The target is a tetracyclin repressor-like C-terminal domain-containing protein from Actinomycetes. Its site is largely helical, with small and nonpolar side chains bordered by charged residues and loops. The binder is a helical miniprotein of 76 residues. Every structure and outcome here is computed rather than measured, since judgments of binding rest on how predicted interfaces score.

Target sequence: MSRRERRRLETYDEIVEVSRTLLRHGDTLSLRAVATQMGMTPPALYRYIDSVDELHVLVARDICNDVVAAMDKARDHYPCDDPAARLAASATMLRCWALANRIEFQMAFANPTLAAASCPIRRKELGLLDEGGDDSPNPFAAHFAGLFIELHSQGLIAVPAPADLDPGLHALIQESASKRGDPFVAALGIEGLGTLWLFKLAWARLYGVLMVEVFGQVEAELIGSDSVFNTLMRETFASVGLADSWDRLIGVSRDTALRAGAELAAGH

Starting binder sequence: SKEKKLKLALIRAIVYVYYYFEGESEETIERILKEIKDALRRKLRKGDSTLEDLYDLVRRETRRAYRRVRRRRRRR

Modelled complex:
């Protein structure tokens, strides 16, 4: 890599760091604000970033990478032959991160233009991917999808038969699979459709509780006691046949939250 | 067993590669999966690896391949 390429990459890193600093301070994220903070003219910044939408995508990806790194670390505290514990740890770390970083979490996960950072199909539907297949990585979806596929392949969950699935899921997957196929089917065969459905429902529950907590639409006492989050986690594990594991899994969640609190505070 | 560990590691590789390389051709995805499969087989021939060792290898190889593909796209 040439010295010119290295300096260009370093400038992109600075653009992202300045942008995230602006976000954390509650300032407006604009190309003008970024240029001012970096001591650049707006034309000089345009050599790197063509639009505010491009800036938002770049920043949201970096935020998402930090979230995934935190979830990876929490997950990997637990052994590979216990994917239920790994899932509980990952979901708990995501919540802890979201509550500690509400503005950045909203930027990456709650902005309709940028919500596709966590769902490639939704990014395409919203026009955030071109016909040539913008291959923005989706390590966030891979993290949770991997855990659901591990649960299936290790025989740890009750997977609905493909014949018992909602007809809308079959139609959607068949239409999409004509081009490349779905990761759950590629990894698990046709029985992977059941696990894909469980994954979609679990994400809807997790995302829903995180949004109401991040936006303060649940009482602060219930956020502080983890009551809504824990209840929805318990119901989600029960819905996949893991109700008998809940006494252990709530322990995993509590321990993960304690480690997360220490780590997120120290990360100043 | 080595066969069970390899099977689980390959399942994980498929998931990661499909999500990391969304939008890439099937030829590219198949090439990357073959590279990871070969790396896993080499690791297992050298000795008895834990499932965690194999999952770490999948992660590293997937990220290495992603950086290579991203660098190629940036050059355009």
């Amino acid at each position: 890599m040439s010295r010119r390429e290295r300096r260009r990459l370093e400038t992109y890193d600075e653009i992202v760091e300045v942008s995230r600093t602006l976000l954390r301070h509650g300032d407006t994220l604009s190309l003008r604000a970024v240029a001012t903070q970096m001591g650049m003219t707006p034309p000089a910044l345009y050599r790197y970033i063509d639009s505010v939408d491009e800036l938002h995508v770049l920043v949201a990806r970096d935020i998402c990478n930090d979230v995934v790194a935190a979830m990876d670390k929490a997950r990997d505290h637990y052994p590979c032959d216990d994917p239920a514990a790994r899932l509980a740890a990952s979901a708990t770390m995501l919540r802890c991160w979201a509550l500690a970083n509400r503005i950045e979490f909203q930027m990456a996960f709650a902005n309709p233009t940028l919500a596709a950072a966590s769902c490639p199909i939704r990014r395409k539907e919203l026009g955030l991917l071109d016909e040539g297949g913008d291959d923005s990585p989706n390590p966030f979806a891979a993290h949770f999808a991997g855990l659901f596929i591990e649960l299936h392949s290790q025989g740890l969950i009750a997977v609905p038969a493909p014949a018992d699935l909602d007809p809308g899921l079959h139609a959607l997957i068949q239409e999409s699979a004509s081009k490349r196929g779905d990761p759950f089917v590629a990894a698990l065969g046709i029985e992977g459709l059941g696990t894909l459905w469980l994954f979609k429902l679990a994400w809807a529950r997790l995302y829903g509780v995180l949004m109401v907590e991040v936006f303060g639409q649940v009482e602060a006492e219930l956020i502080g006691s983890d009551s809504v989050f824990n209840t929805l986690m318990r119901e989600t594990f029960a819905s996949v046949g893991l109700a008998d594991s809940w006494d252990r899994l709530i322990g995993v969640s509590r321990d993960t939250a304690l480690r997360a609190g220490a780590e997120l505070a120290a990360g100043h | 067993s080595k066969e069970k560990k390899l099977k689980l590691a390959l399942i994980r590789a498929i998931v990661y590669v499909y999500y990391y390389f969304e939008g890439e051709s099937e030829e590219t995805i198949e090439r990357i999966l073959k590279e990871i499969k070969d790396a896993l087989r080499r690791k297992l021939r050298k000795g008895d690896s834990t499932l965690e060792d194999l999952y770490d290898l999948v992660r590293r190889e997937t990220r290495r391949a992603y950086r290579r593909v991203r660098r190629r796209r940036r050059r355009r």

The binder's first helix lies against the target's A142, A145, I149, P183, A186 and A187, while its third helix reaches the target's C80, E150 and the loop around P137. Each round edits the template, meaning the best design so far, and is compared with it. All edits are to the binder.

Round 1 makes Y19V, which ranks worse than the template. The binder's Y19, on the first helix, rests against the target's A141, A142, A145 and P183 and forms a backbone hydrogen bond with N138. The variant has no reliable docking position, perhaps because valine is too short to cover this shallow nonpolar patch.

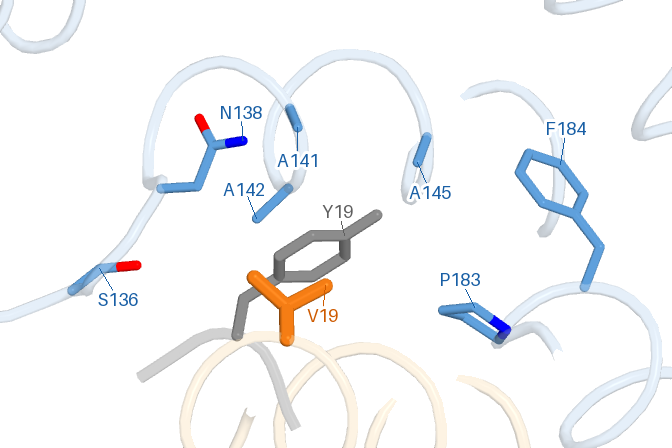
Y19V near the target's N138, A142, A145 and P183, with the old side chain gray, the new one orange and target residues blue. Only one of the repeated predictions is pictured each time, with dashes for its possible hydrogen bonds; only those that persist from model to model count as bonds in the text.

Round 2 combines L8T/Y19W and scores below the template. The binder's L8, early in the first helix, only grazes the target's S153 and Q154, whereas Y19 is well embedded in the site. The variant cannot be placed with confidence. Tryptophan may fit the tyrosine's space poorly, but its effect cannot be separated from that of the threonine.

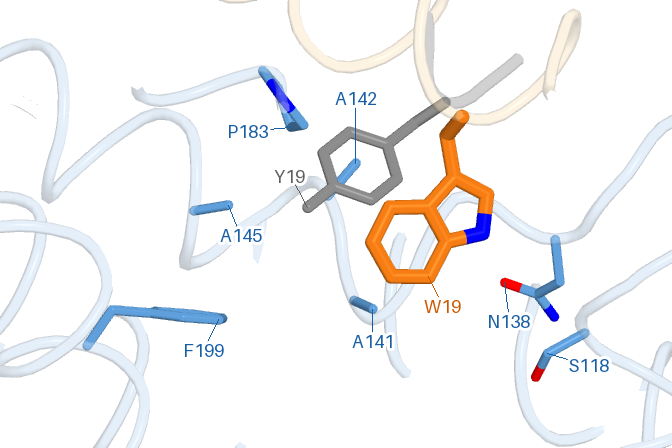
Y19W beside the target's N138, A141, A142, A145 and P183.

Round 3 tries E22Q, and the ranking is about unchanged. In the loop after the binder's first helix, E22 lies against the target's P120, while Q22 instead hydrogen-bonds through its backbone to the target's R180. The negative charge appears dispensable, and the template stays as it is.

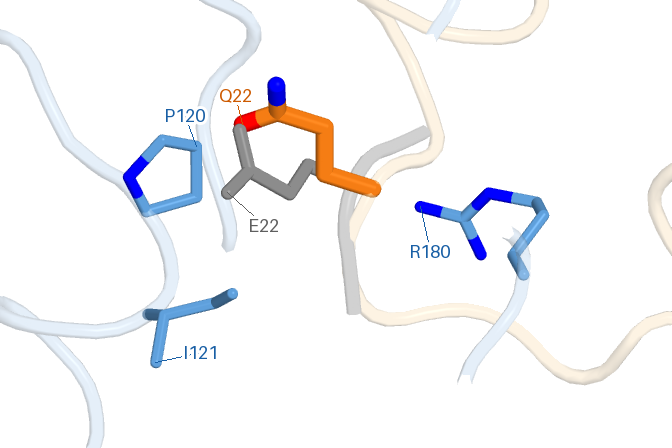
E22Q with the target's P120, I121 and R180.

Round 4 introduces I14T/E52Q, a predicted gain, and both edits enter the template. On the first helix, threonine meets the target's A186 and A187 as isoleucine did. On the third, glutamine keeps the glutamate's contact with the target's C80. Elsewhere, the binder's L8 settles against the target's S153 and its Y66 against D135. A smaller residue may suit the alanines, or a neutral one the surroundings of C80, but neither edit is tested alone.

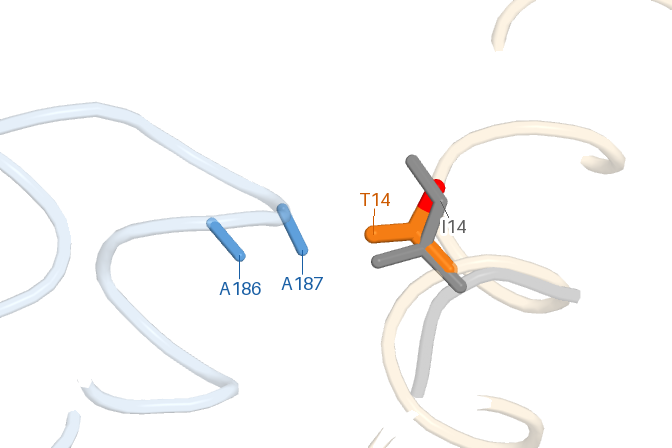
I14T facing the target's A186 and A187.

Round 5 makes L8R, which underperforms in silico. The binder's L8 now sits against the target's S153 and Q154, and with arginine no dependable pose emerges. Although these target residues are polar, a compact nonpolar side chain may lie against them more easily than a long charged one.

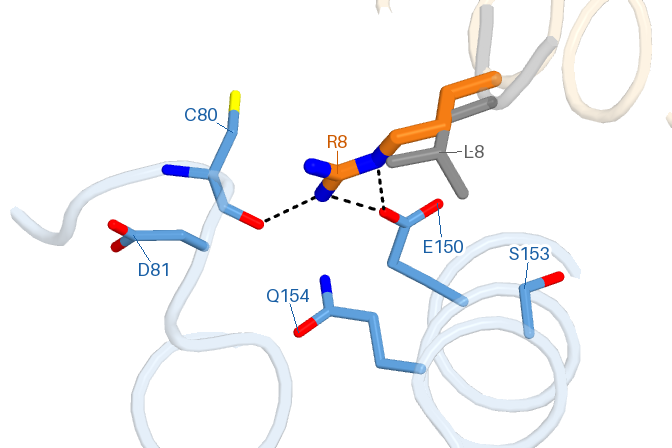
L8R near the target's E150, S153 and Q154.

Round 6 tests Y55F, and predicted affinity is lower. Both rings, on the binder's third helix, contact the target's C80 and E150. Farther along, the binder's Y66 loses its hydrogen bond to the backbone of the target's D135 and its contact with S136. The hydroxyl at 55 may suit its polar surroundings, though the local contacts do not explain the loss.

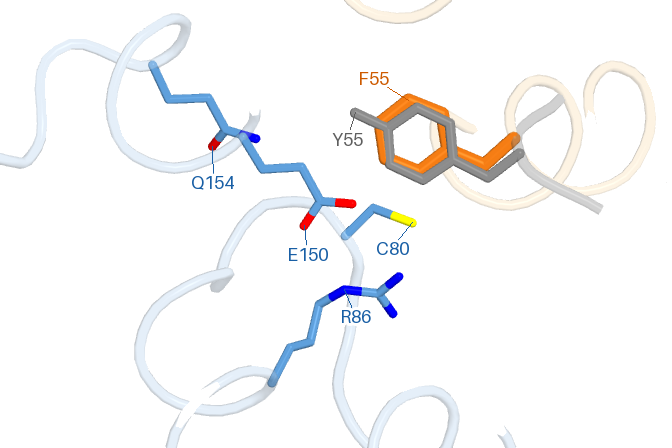
Y55F among the target's C80, R86, E150 and Q154.

Round 7 makes E22A, which scores level with the template and is not retained. The binder's glutamate lies against the target's P120 and I121, while alanine, like glutamine earlier, makes a backbone hydrogen bond to R180. That bond needs no particular side chain, which may explain the tolerance of this loop position.

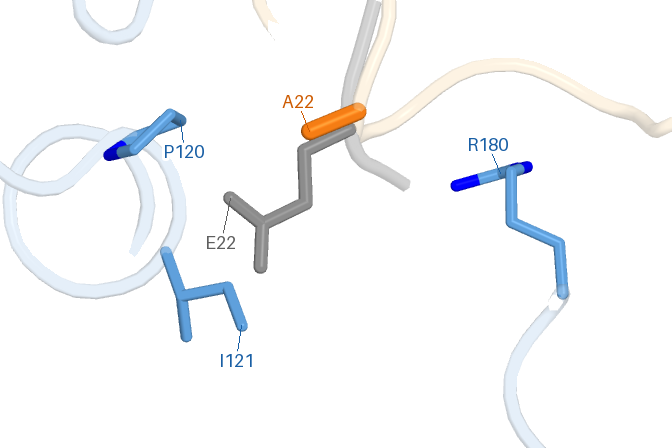
E22A with the target's P120, I121 and R180.

Round 8 introduces Y19P, a large predicted loss. The edit removes the ring that covers the target's A141, A142, A145 and P183, and leaves no trustworthy model of the complex. Proline also lacks the amide hydrogen used in helical bonding, so it may distort the binder's first helix. Every replacement tried at 19 thus points toward a need for tyrosine's particular shape.

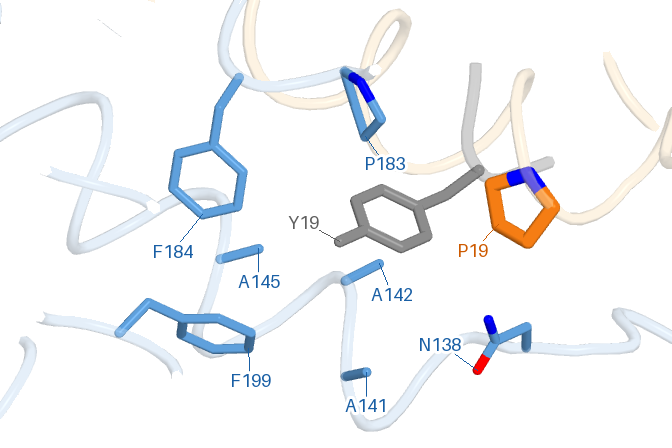
Y19P beside the target's A141, A142, A145 and P183.

Round 9 tries Y66F, with no appreciable change in rank. On the binder's third helix, phenylalanine preserves the tyrosine's contacts with the target's D135, S136 and P137 but gives up the hydrogen bond to the D135 backbone. That bond seems to contribute little, which also makes its disappearance a weak explanation for round 6. The template keeps Y66.

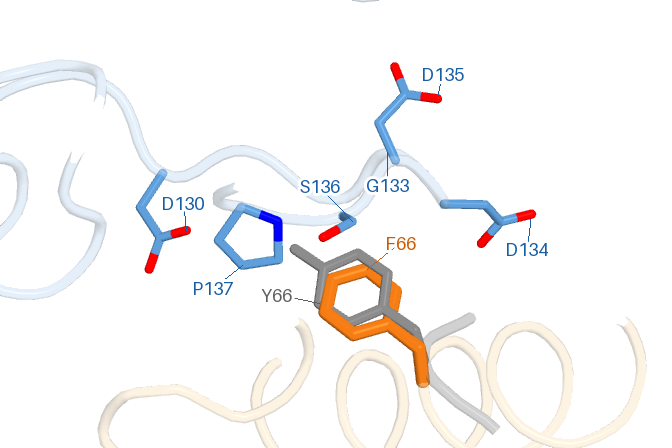
Y66F along the target's D135, S136 and P137.

Round 10 pairs Y18E/E24D and ranks far worse. In the template, Y18 on the first helix lies against the target's R180, P183 and A186, and E24 in the following loop makes a backbone hydrogen bond to R180. The variant's position on the target is uncertain. Trading a broad ring for a carboxylate beside proline and alanine is the likelier cause on chemical grounds, but the shorter side chain at 24 may share responsibility.

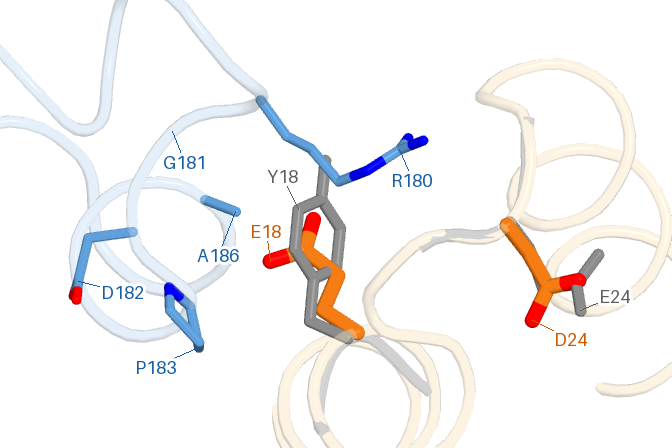
Y18E/E24D laid onto the earlier design's pose, near the target's R180, P183 and A186.

Round 11 makes Y16H, which scores far above the template and replaces it. The tyrosine, on the binder's first helix, only brushes the target's R75 and A142, whereas histidine rests against A142. Its neighbors engage as well: the binder's R12 lies against the target's E150, Y19 reaches F184, and Y20 forms a backbone hydrogen bond with N138. The smaller ring plausibly lets the whole helix seat more closely, outweighing the loss of contact between the binder's Y66 and the target's D135.

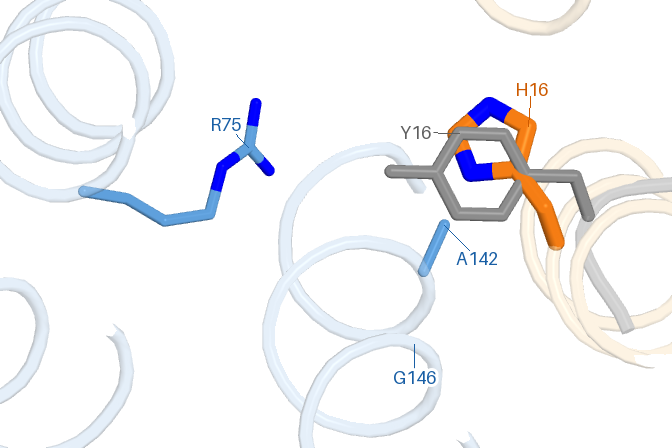
Y16H with the target's R75, A142 and G146.

Round 12 tests R74I, which ranks about equally and is set aside. Near the end of the binder's third helix, either side chain touches the target's L9. Isoleucine is a natural partner for leucine, but the aliphatic part of arginine may serve just as well at this peripheral contact.

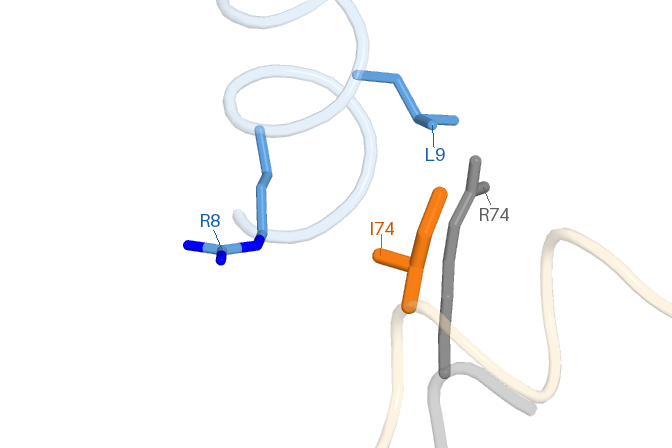
R74I beside the target's R8 and L9.

Round 13 introduces T14K, and predicted affinity is much lower. The binder's threonine contacts the target's A186 and A187, but lysine retains only A187. The binder's I11 and V15 also come to touch A187, while its Y20 leaves the target's A142, suggesting that the helix shifts. The alanines accommodate the compact, branched isoleucine and threonine, but offer a long charged side chain no partner.

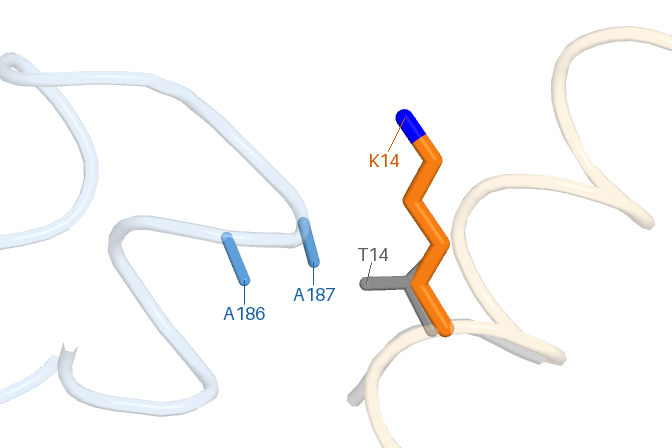
T14K facing the target's A186 and A187.

Round 14 makes L8H, which ranks worse. Histidine keeps the leucine's contact with the target's S153 and adds a hydrogen bond to its backbone, but loses Q154. A new backbone hydrogen bond between the binder's G23 and the target's K124 does not rescue the design. Together with the arginine result and the less conclusive threonine variant, this suggests that nonpolar fit at 8 matters more than polar bonding.

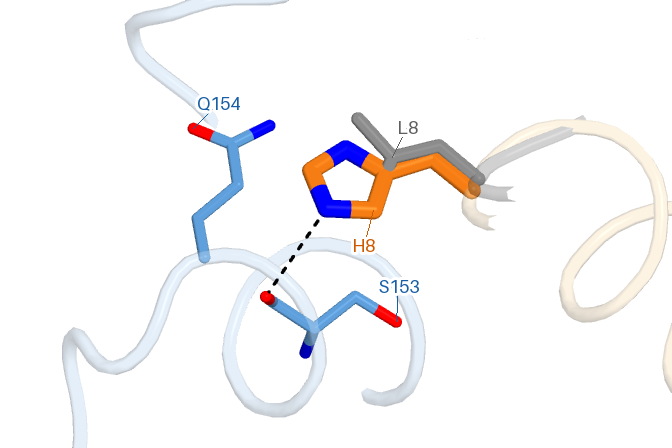
L8H with the target's S153 and Q154.

Round 15 tries I11L, which outperforms the template in silico and is carried forward. Isoleucine on the binder's first helix touches the target's I149, S153 and L188, while leucine turns toward A187 and L188. The binder's V15 gains contact with the target's F184, and its E22 with I121. Size and polarity are essentially unchanged, so the benefit probably comes from leucine's different branching or its greater preference for a helix.

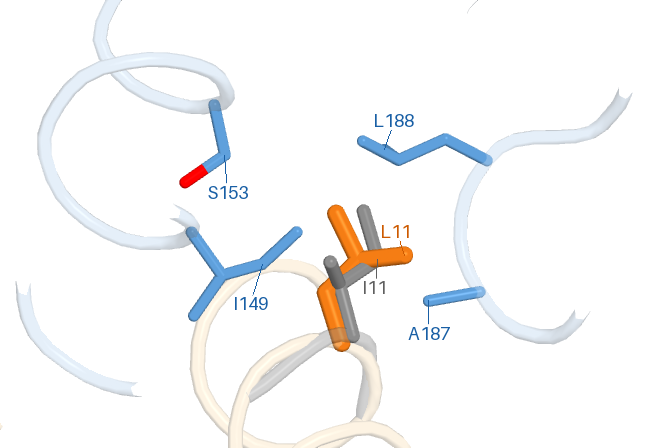
I11L among the target's I149, S153, A187 and L188.

Round 16 makes H16Y and scores far below the template. Both rings touch the target's A142, but with tyrosine the binder's R12 no longer lies against the target's I149 and E150, and its V15 loses F184. A new salt bridge from the binder's R59 to the target's D72 does not compensate. This reversal of round 11 supports the inference that the larger ring hinders the seating of the helix.

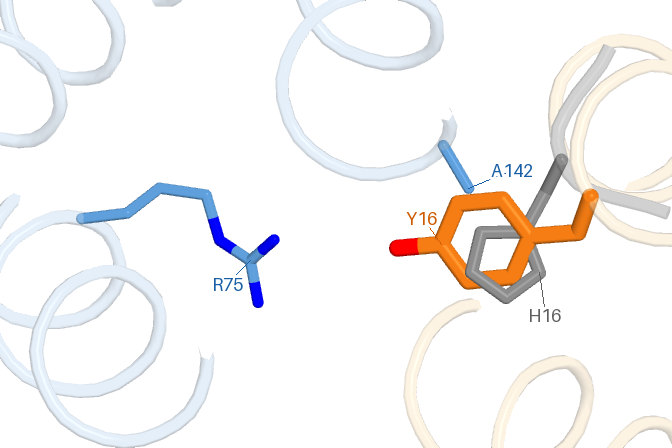
H16Y near the target's R75 and A142.

The best design overall is the template from round 15, carrying I11L/I14T/Y16H/E52Q. It ranks far better than the starting binder, and its interface is predicted with confidence.

Final binder sequence: SKEKKLKLALLRATVHVYYYFEGESEETIERILKEIKDALRRKLRKGDSTLQDLYDLVRRETRRAYRRVRRRRRRR

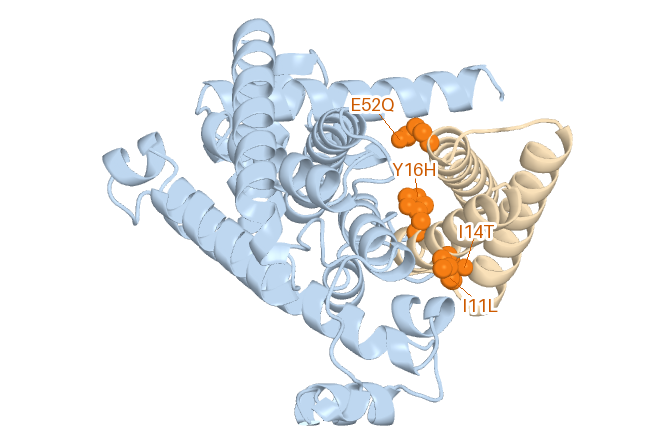
The whole final complex, with the target pale blue, the binder pale orange and side chains that differ from the start shown as orange spheres.

The predictions favor a binder whose first helix fits closely against the target's alanine-rich surface. They favor leucine at 8 against the target's S153 and Q154, leucine at 11 against A187 and L188, a compact residue such as threonine at 14, and histidine at 16 over A142. Tyrosine is preferred at 19, spanning the target's patch from A141 to F199, and probably at 18, beside P183 and A186. The binder's V15 and Y20 and the salt bridge from its R12 to the target's E150 complete this face, although none is tested by an edit. On the third helix, tyrosine is favored at 55 near the target's C80, while glutamine at 52 is supported only jointly with T14.

The binder's positions 22, 66 and 74 tolerate the replacements tried. The predictions argue against arginine or histidine at 8, lysine at 14, tyrosine at 16, phenylalanine at 55 and any shortening or distortion at 19, with more tentative cautions against glutamate at 18 and tryptophan at 19. In these models, an added hydrogen bond or salt bridge does not make up for a poorer fit along the first helix.